# Shaping a minibinder against a bacterial CRISPR-associated protein

The target is a bacterial CRISPR-associated protein, or possibly one domain of it.

Target sequence: MNIEKSKENGKSKSPIPVAPKTRELPIVTVHATLEGLTPLLQHRFGEAAEGDSGKSTRRVEVHRGTPREEAEKVCYRHPDGHLYLPGPAIGRLLREAGGGHKQRGSRKSLKYIVPAAVIVMDDAITLHDAAGKPIKAFEVDSRPVVIPATKGRVMRHRARLDTWQVTVHLRINENVLATETIHQLLVEGGSMIGLGDYRPEKGGPFGTFRLLHWKT

Its site combines exposed strands with neighboring loops and helices. The binder has 67 residues and faces this site with three strands and a helix.

Starting binder: GTRMASEVDEVDDGIYLVNLFVLHNGEYWRFSLLVQVEEDERDRQLAETVEEVVRVARRVLAEVDAQ

The two are predicted to dock like this:
């Protein structure tokens, strides 16, 4: 008889997969290409960003030099001289973008869940120009300190990349947050949070980007 | 003369980078310290850290001037 269509619409047309919901970790890997909309200013940590040879003793680091020498000290370079973006900067951007969202049925923001939902797989993400070539050179950006601590004005010097792209490798646990949620945080983070120094989060215009590609 | 300006940036939860930028006799210097502070003591500990970095900077510059 012809009862099959009404009773078993989803079951009789094709086997409905029995998907384990809570025991599998549905891990999605994404390659996301970000294109800079404003220049990237780099200001890496001094000694803390360099390799640790044993003792974690902190003391005031003293730096002296020309503007270009200072900019060199605060950029991120691979051993082969190419410039990179630290992967943790992307992780931080996603977490901070999560601060604008709430968990379903909660007053807590997504900010505190994001670290469990997404891992940035790369520690150092090579910066490329618009032609897709790795970048080695930067412009020296010299600008006054905005809020001086003492009387007088002092210039600071940083590495500036006027044109930049990165491809990040994300590992997303969809049991924690949907892939579409991470996509949205990355897009919003590109304008609201930014990367590097003097970014929108800090009241500046630099380090903004758009999502150019999103590949699963 | 000597001019100084500081910046304090949170670089991770509770971890701050204190930078003191100095122009001393035409030369640029930067004095940096990475510090972890307690949330309930943040403003006081950061102010103390900035003061410490300034003290170190003045001592170093005085030694340079004295040879």
């Amino acid at each position: 008889m012809n009862i099959e269509k009404s009773k078993e619409n989803g079951k009789s047309k094709s086997p409905i997969p029995v998907a384990p919901k809570t025991r599998e970790l549905p891990i999605v890997t994404v390659h996301a290409t970000l294109e800079g909309l404003t220049p990237l200013l780099q200001h890496r940590f001094g000694e803390a960003a360099e390799g640790d040879s044993g003792k974690s003793t902190r003391r005031v680091e003293v730096h002296r030099g020309t503007p270009r020498e200072e900019a060199e000290k605060v950029c991120y370079r691979h051993p082969d001289g190419h410039l990179y973006l630290p992967g943790p900067a992307i992780g931080r951007l996603l977490r901070e973008a999560g601060g604008g969202h709430k968990q379903r049925g909660s007053r807590k923001s997504l900010k505190y869940i994001v670290p469990a939902a997404v891992i940035v797989m790369d520690d150092a993400i090579t910066l490329h120009d618009a032609a897709g070539k790795p970048i080695k050179a930067f412009e020296v950006d010299s600008r006054p300190v905005v809020i001086p601590a003492t009387k007088g004005r002092v210039m600071r010097h940083r590495a500036r990349l006027d044109t930049w792209q990165v491809t990040v490798h994300l590992r997303i646990n969809e049991n924690v947050l949907a892939t579409e949620t991470i996509h949205q945080l990355l897009v919003e983070g590109g304008s609201m949070i930014g990367l590097g120094d003097y970014r929108p989060e800090k009241g500046g215009p630099f380090g903004t980007f758009r999502l150019l590609h999103w590949k699963t | 003369g000597t001019r100084m300006a500081s910046e304090v940036d949170e670089v991770d939860d509770g971890i701050y980078l204190v930078n003191l930028f100095v122009l001393h006799n035409g030369e640029y210097w930067r004095f940096s310290l990475l510090v972890q502070v307690e949330e309930d003591e943040r403003d006081r500990q950061l102010a103390e850290t900035v003061e410490e970095v300034v003290r170190v900077a003045r001592r170093v510059l005085a030694e340079v001037d004295a040879q």

The structures and the direction of every binding change are computed, with no measurement to confirm them. Each mutant is compared with the parent, the best design so far. Mutated residues are always the binder's, and their contact partners are the target's.

## 1. What do E10Q and Q36N do?

Glu10 grazes target Lys202, and Gln36 grazes Arg58.

Result: The pair is predicted to weaken binding greatly, and no reliable pose emerges. Such light contacts do not explain so large a loss.

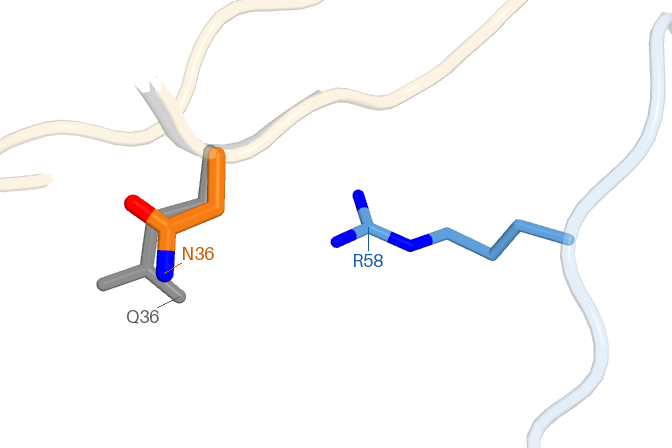
Q36N beside target Arg58, with the old side chain gray, the new one orange and target residues blue. Throughout, dashed lines are the polar contacts of just the one model drawn; the discussion ignores those that don't recur across predictions.

## 2. How do R3V, E7Q and F31I fare?

Arg3 brushes target Arg153 and Val154. Glu7 forms a salt bridge with Arg156, and Phe31 rests against Val60 and Val62.

Result: The calculation strongly disfavors this mutant and cannot place it confidently. Losing the charge pair, the broad ring or both may be responsible.

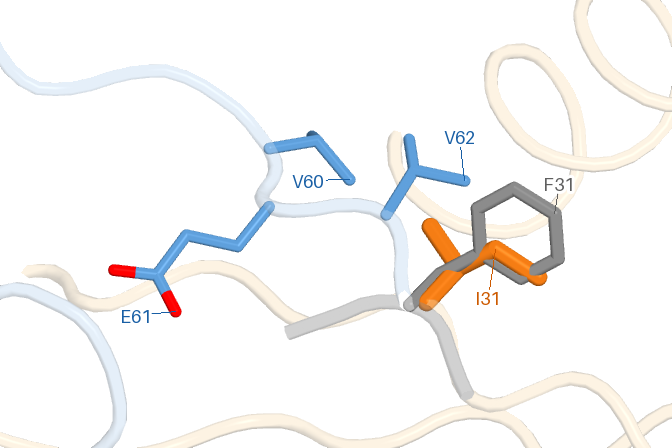
F31I with target Val60, Glu61 and Val62.

## 3. What follows from V11L, N25G and Q36K?

Val11 lies against target Phe45, loop residue Asn25 has no lasting contact, and Gln36 grazes Arg58.

Result: Binding is predicted to strengthen greatly, and this mutant becomes the parent. Leu11 keeps the Phe45 contact and adds a backbone hydrogen bond to Arg92. Gly25 has no steady partner, and Lys36 only brushes Lys55. Leu11 may seat the first strand better, though its effect is not isolated.

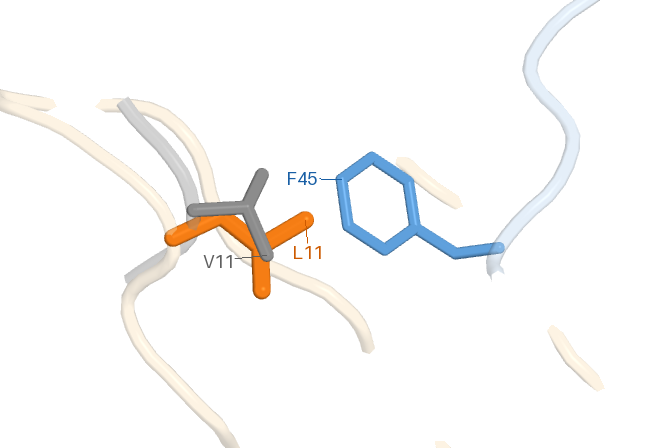
V11L beside target Phe45.

## 4. What about M4V, F31Y and L34V?

Met4 lightly touches target Ile147 and Val154, Phe31 covers Val60 and Val62, and Leu34 meets Phe45.

Result: The mutant is heavily disfavored, with no dependable computed pose. A hydroxyl may suit the two valines poorly, or the shorter Val34 may fall short of Phe45.

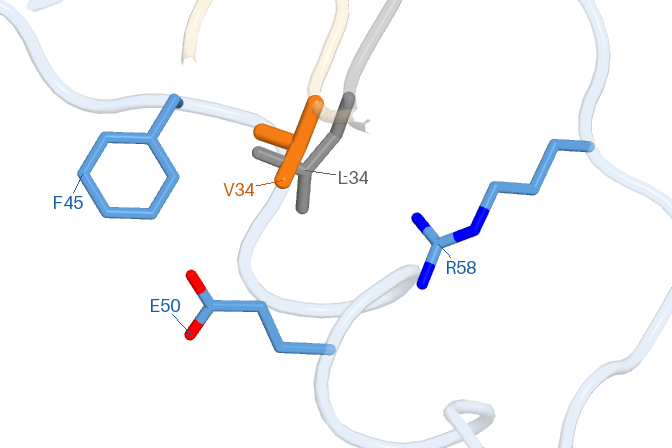
L34V with target Phe45, Glu50 and Arg58.

## 5. How do N19A, R30K and V64I compare?

Asn19 grazes target His43 and Arg156. Arg30 pairs its backbone with His63, rests against His63 and Glu70, and forms a salt bridge with the latter. Binder Val64 brushes target Arg64.

Result: A large weakening is predicted, and the pose is uncertain. Lysine keeps the charge but lacks arginine's flat, hydrogen-bonding tip, which may matter here.

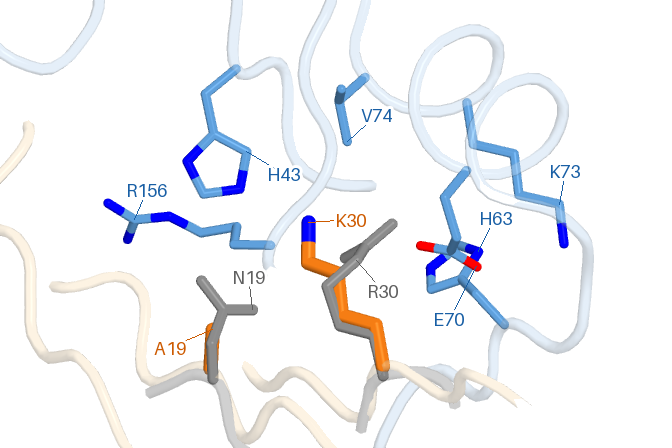
R30K and N19A with target His43, His63, Glu70 and Arg156.

## 6. What happens with L34M and V56H?

Leu34 contacts target Phe45, while helix residue Val56 contacts Val60.

Result: The calculation disfavors the pair. Both new side chains keep those partners, but binder Val53 loses Val60. The bulkier, more polar histidine may disturb how the helix sits.

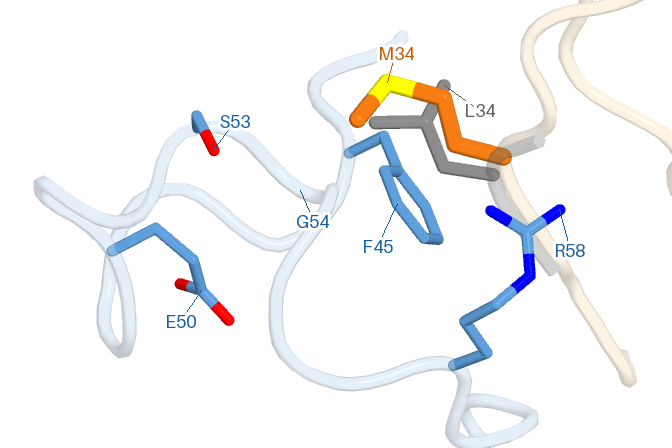
L34M with target Phe45, Glu50 and Arg58.

## 7. What do N19H and V53A change?

Asn19 skims target His43 and Arg156, and Val53 rests on Val60.

Result: These mutations are predicted to weaken binding. His19 remains peripheral, and Ala53 loses Val60, probably because it is too short. The first strand also rearranges its contacts, gaining target Ala149, Thr150 and Gly152 but losing bonds to Lys202 and Arg92.

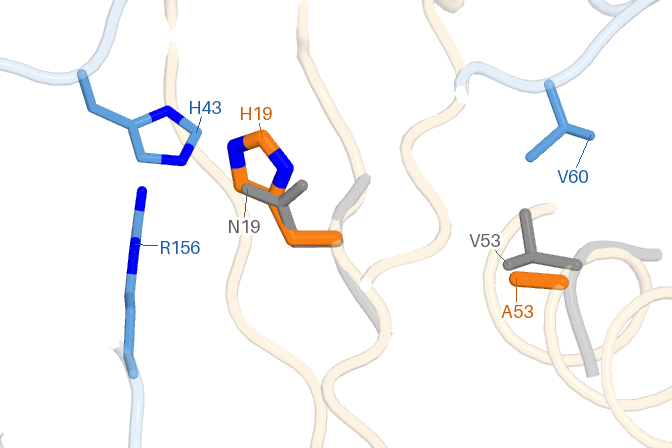
N19H and V53A with target His43, Val60 and Arg156.

## 8. Where do F21K and V53I lead?

Phe21 lies across target Val145, Val154 and Arg156, while Val53 touches Val60.

Result: Predicted binding weakens sharply, leaving no trustworthy pose. Lysine plausibly fits badly, putting a positive charge beside an arginine and two nonpolar residues.

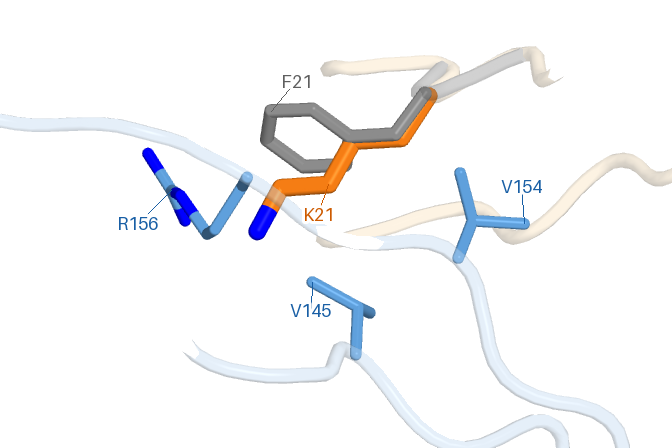
F21K with target Val145, Val154 and Arg156.

## 9. How do S32D and L33R perform?

Ser32 pairs backbones with target Glu61, and Leu33 sits against Arg58 and Val60.

Result: The calculation strongly disfavors them. Asp32 keeps the pairing and gains a hydrogen bond to His63. Arg33 retains Val60 and bonds to Arg58's backbone, while binder Glu10 loses Lys202. Like charges may outweigh the new bonds, with Asp32 near Glu61 and Arg33 near Arg58.

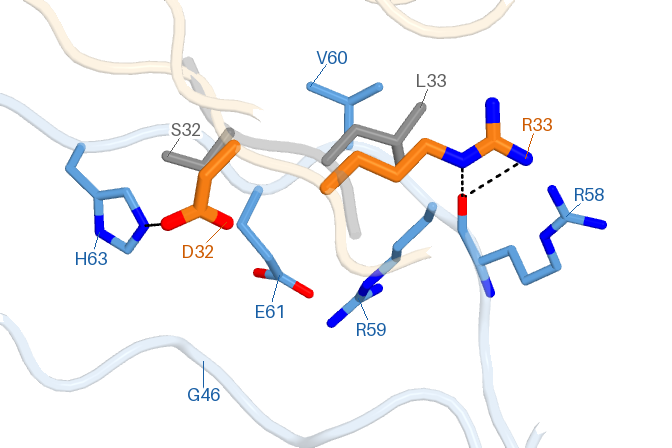
S32D and L33R with target Arg58, Val60, Glu61 and His63.

## 10. What comes of G25N and V64D?

Gly25 has no steady partner, and binder Val64 only brushes target Arg64.

Result: The pair is predicted to strengthen binding and is carried into the new parent. The restored Asn25 still has no lasting contact, whereas Asp64 forms a salt bridge with target Arg64. That charge pair is the likelier cause.

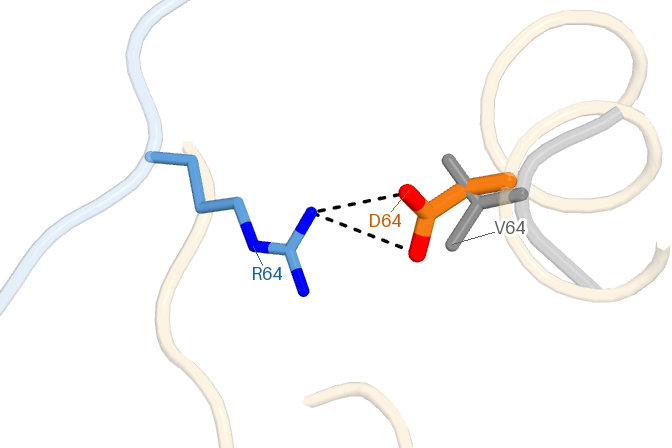
V64D beside target Arg64.

## 11. What do E10D and F31E bring?

Glu10 makes a backbone hydrogen bond to target Lys202, and Phe31 covers Val60 and Val62.

Result: The mutant is strongly disfavored by the calculation, which finds no convincing pose. Burying a carboxylate against two valines is probably costly.

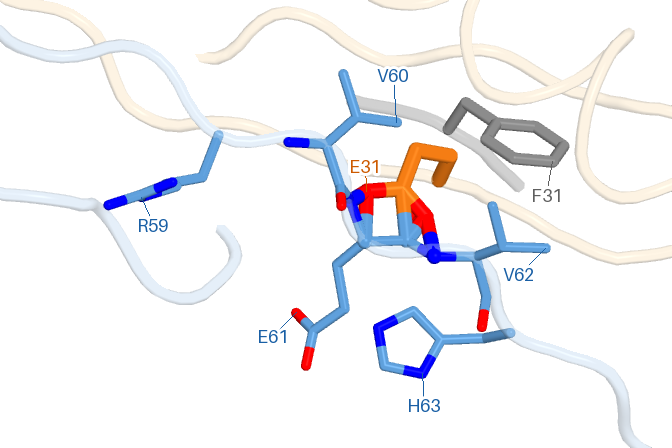
F31E with target Val60, Glu61 and Val62.

## 12. How about R30F and V35T?

Arg30 now forms salt bridges with target Glu61 and Glu70, besides pairing with His63's backbone. Val35 leans on Arg58.

Result: Binding is predicted to weaken greatly, with the pose unresolved. Phenylalanine cannot replace either salt bridge, which may explain the loss.

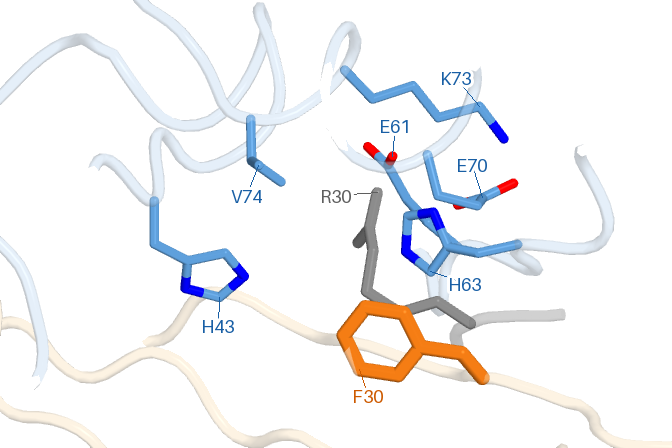
R30F with target Glu61, His63 and Glu70.

## 13. What is the effect of F21Q and S32V?

Phe21 contacts target Val145 and Arg156. Ser32 touches Phe45 and pairs with Glu61's backbone.

Result: The calculation heavily disfavors the pair and settles on no reliable pose. Glutamine gives up the flat nonpolar face, and branched valine may crowd the serine's space.

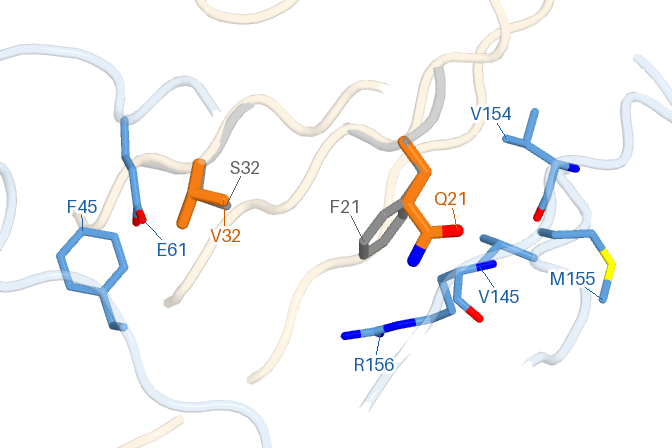
S32V and F21Q with target Phe45, Glu61, Val145 and Arg156.

## 14. How do E7Y, D9R and L11D fare?

Glu7 forms a salt bridge with target Arg156, and Asp9 with Lys202, despite nearby Asp197. Leu11 makes a backbone hydrogen bond to Arg92.

Result: A large loss of binding is predicted, without a dependable pose. Removing both salt bridges probably outweighs any relief near Asp197, and Asp11 may suit the Phe45 region poorly.

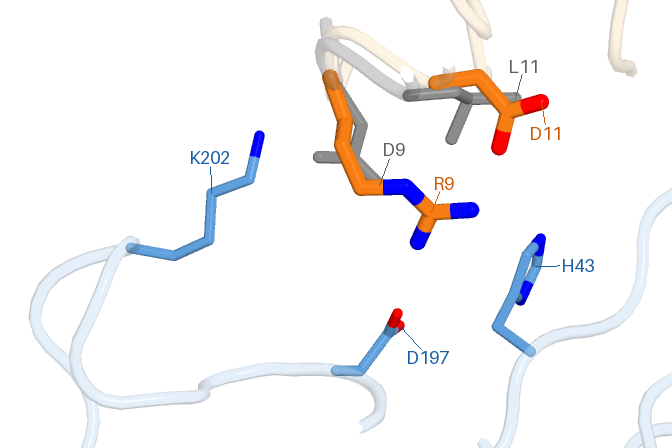
D9R and L11D with target His43, Asp197 and Lys202.

## 15. What do L11I and L33E do?

Leu11 has its backbone bond to target Arg92, and Leu33 lies along Arg58, Arg59 and Val60.

Result: Predicted binding is essentially unchanged, so the parent stays. Ile11 keeps the bond and touches Phe45. Glu33 loses Arg59 but retains the other two partners, adding a salt bridge with Arg58. Gains and losses may cancel.

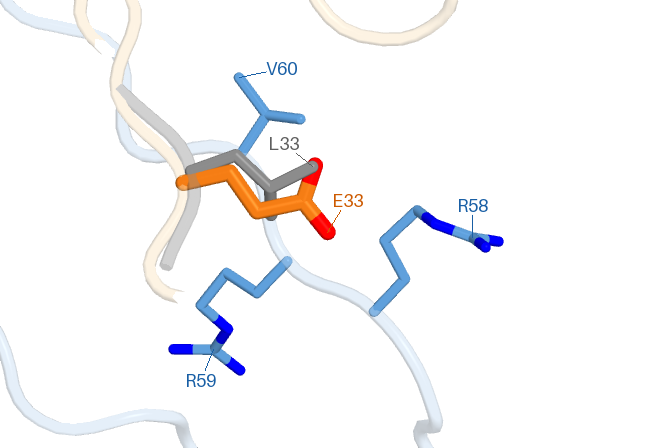
L33E with target Arg58, Arg59 and Val60.

## 16. What follows from L17K, N19D and V53F?

Leu17 rests on target Phe45, Asn19 grazes His43 and Arg156, and Val53 meets Val60.

Result: This mutant is strongly disfavored, and its computed placement is doubtful. Lysine may spoil the nonpolar contact with Phe45, while Phe53 may be too bulky.

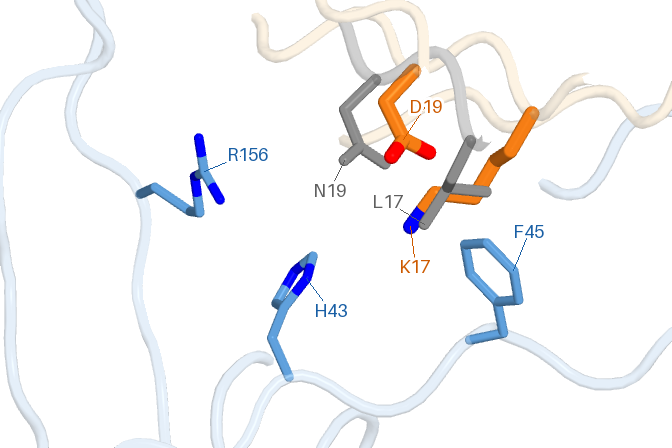
L17K and N19D with target His43, Phe45 and Arg156.

## What does this target want from a binder?

The best design is mutant 10, which differs from the start by V11L, Q36K and V64D. It is predicted to bind far more strongly, with a confidently modelled interface.

Final binder: GTRMASEVDELDDGIYLVNLFVLHNGEYWRFSLLVKVEEDERDRQLAETVEEVVRVARRVLAEDDAQ

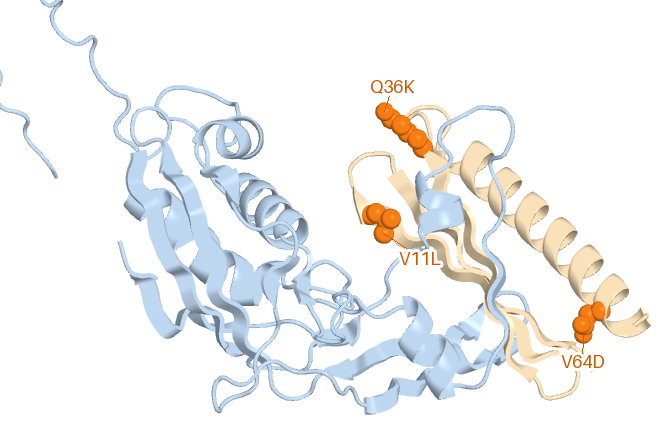
The final complex, with the target pale blue, the binder pale orange and side chains that differ from the start as orange spheres.

Because mutations come in groups, the preferences at single positions are inferences. The predictions favor a strand whose backbone at binder positions 28, 30 and 32 pairs with target Gly65, His63 and Glu61, with small serine at 32.

They also favor nonpolar cover: binder Phe31 over target Val60 and Val62, Phe21 over Val145 and Arg156, Leu17 and Leu34 against Phe45, and compact valines at 53 and 56 against Val60. Leucine or isoleucine appears to suit position 11.

Around these patches, the calculation favors opposite charges: binder Glu7 with target Arg156, Asp9 with Lys202, Arg30 with Glu61 and Glu70, and Asp64 with Arg64. Position 33 appears to accept leucine or glutamate.

The predictions argue against replacing either phenylalanine or Arg30, resizing Val53, burying charges on nonpolar patches, and adding like charges beside target Arg58 or Glu61.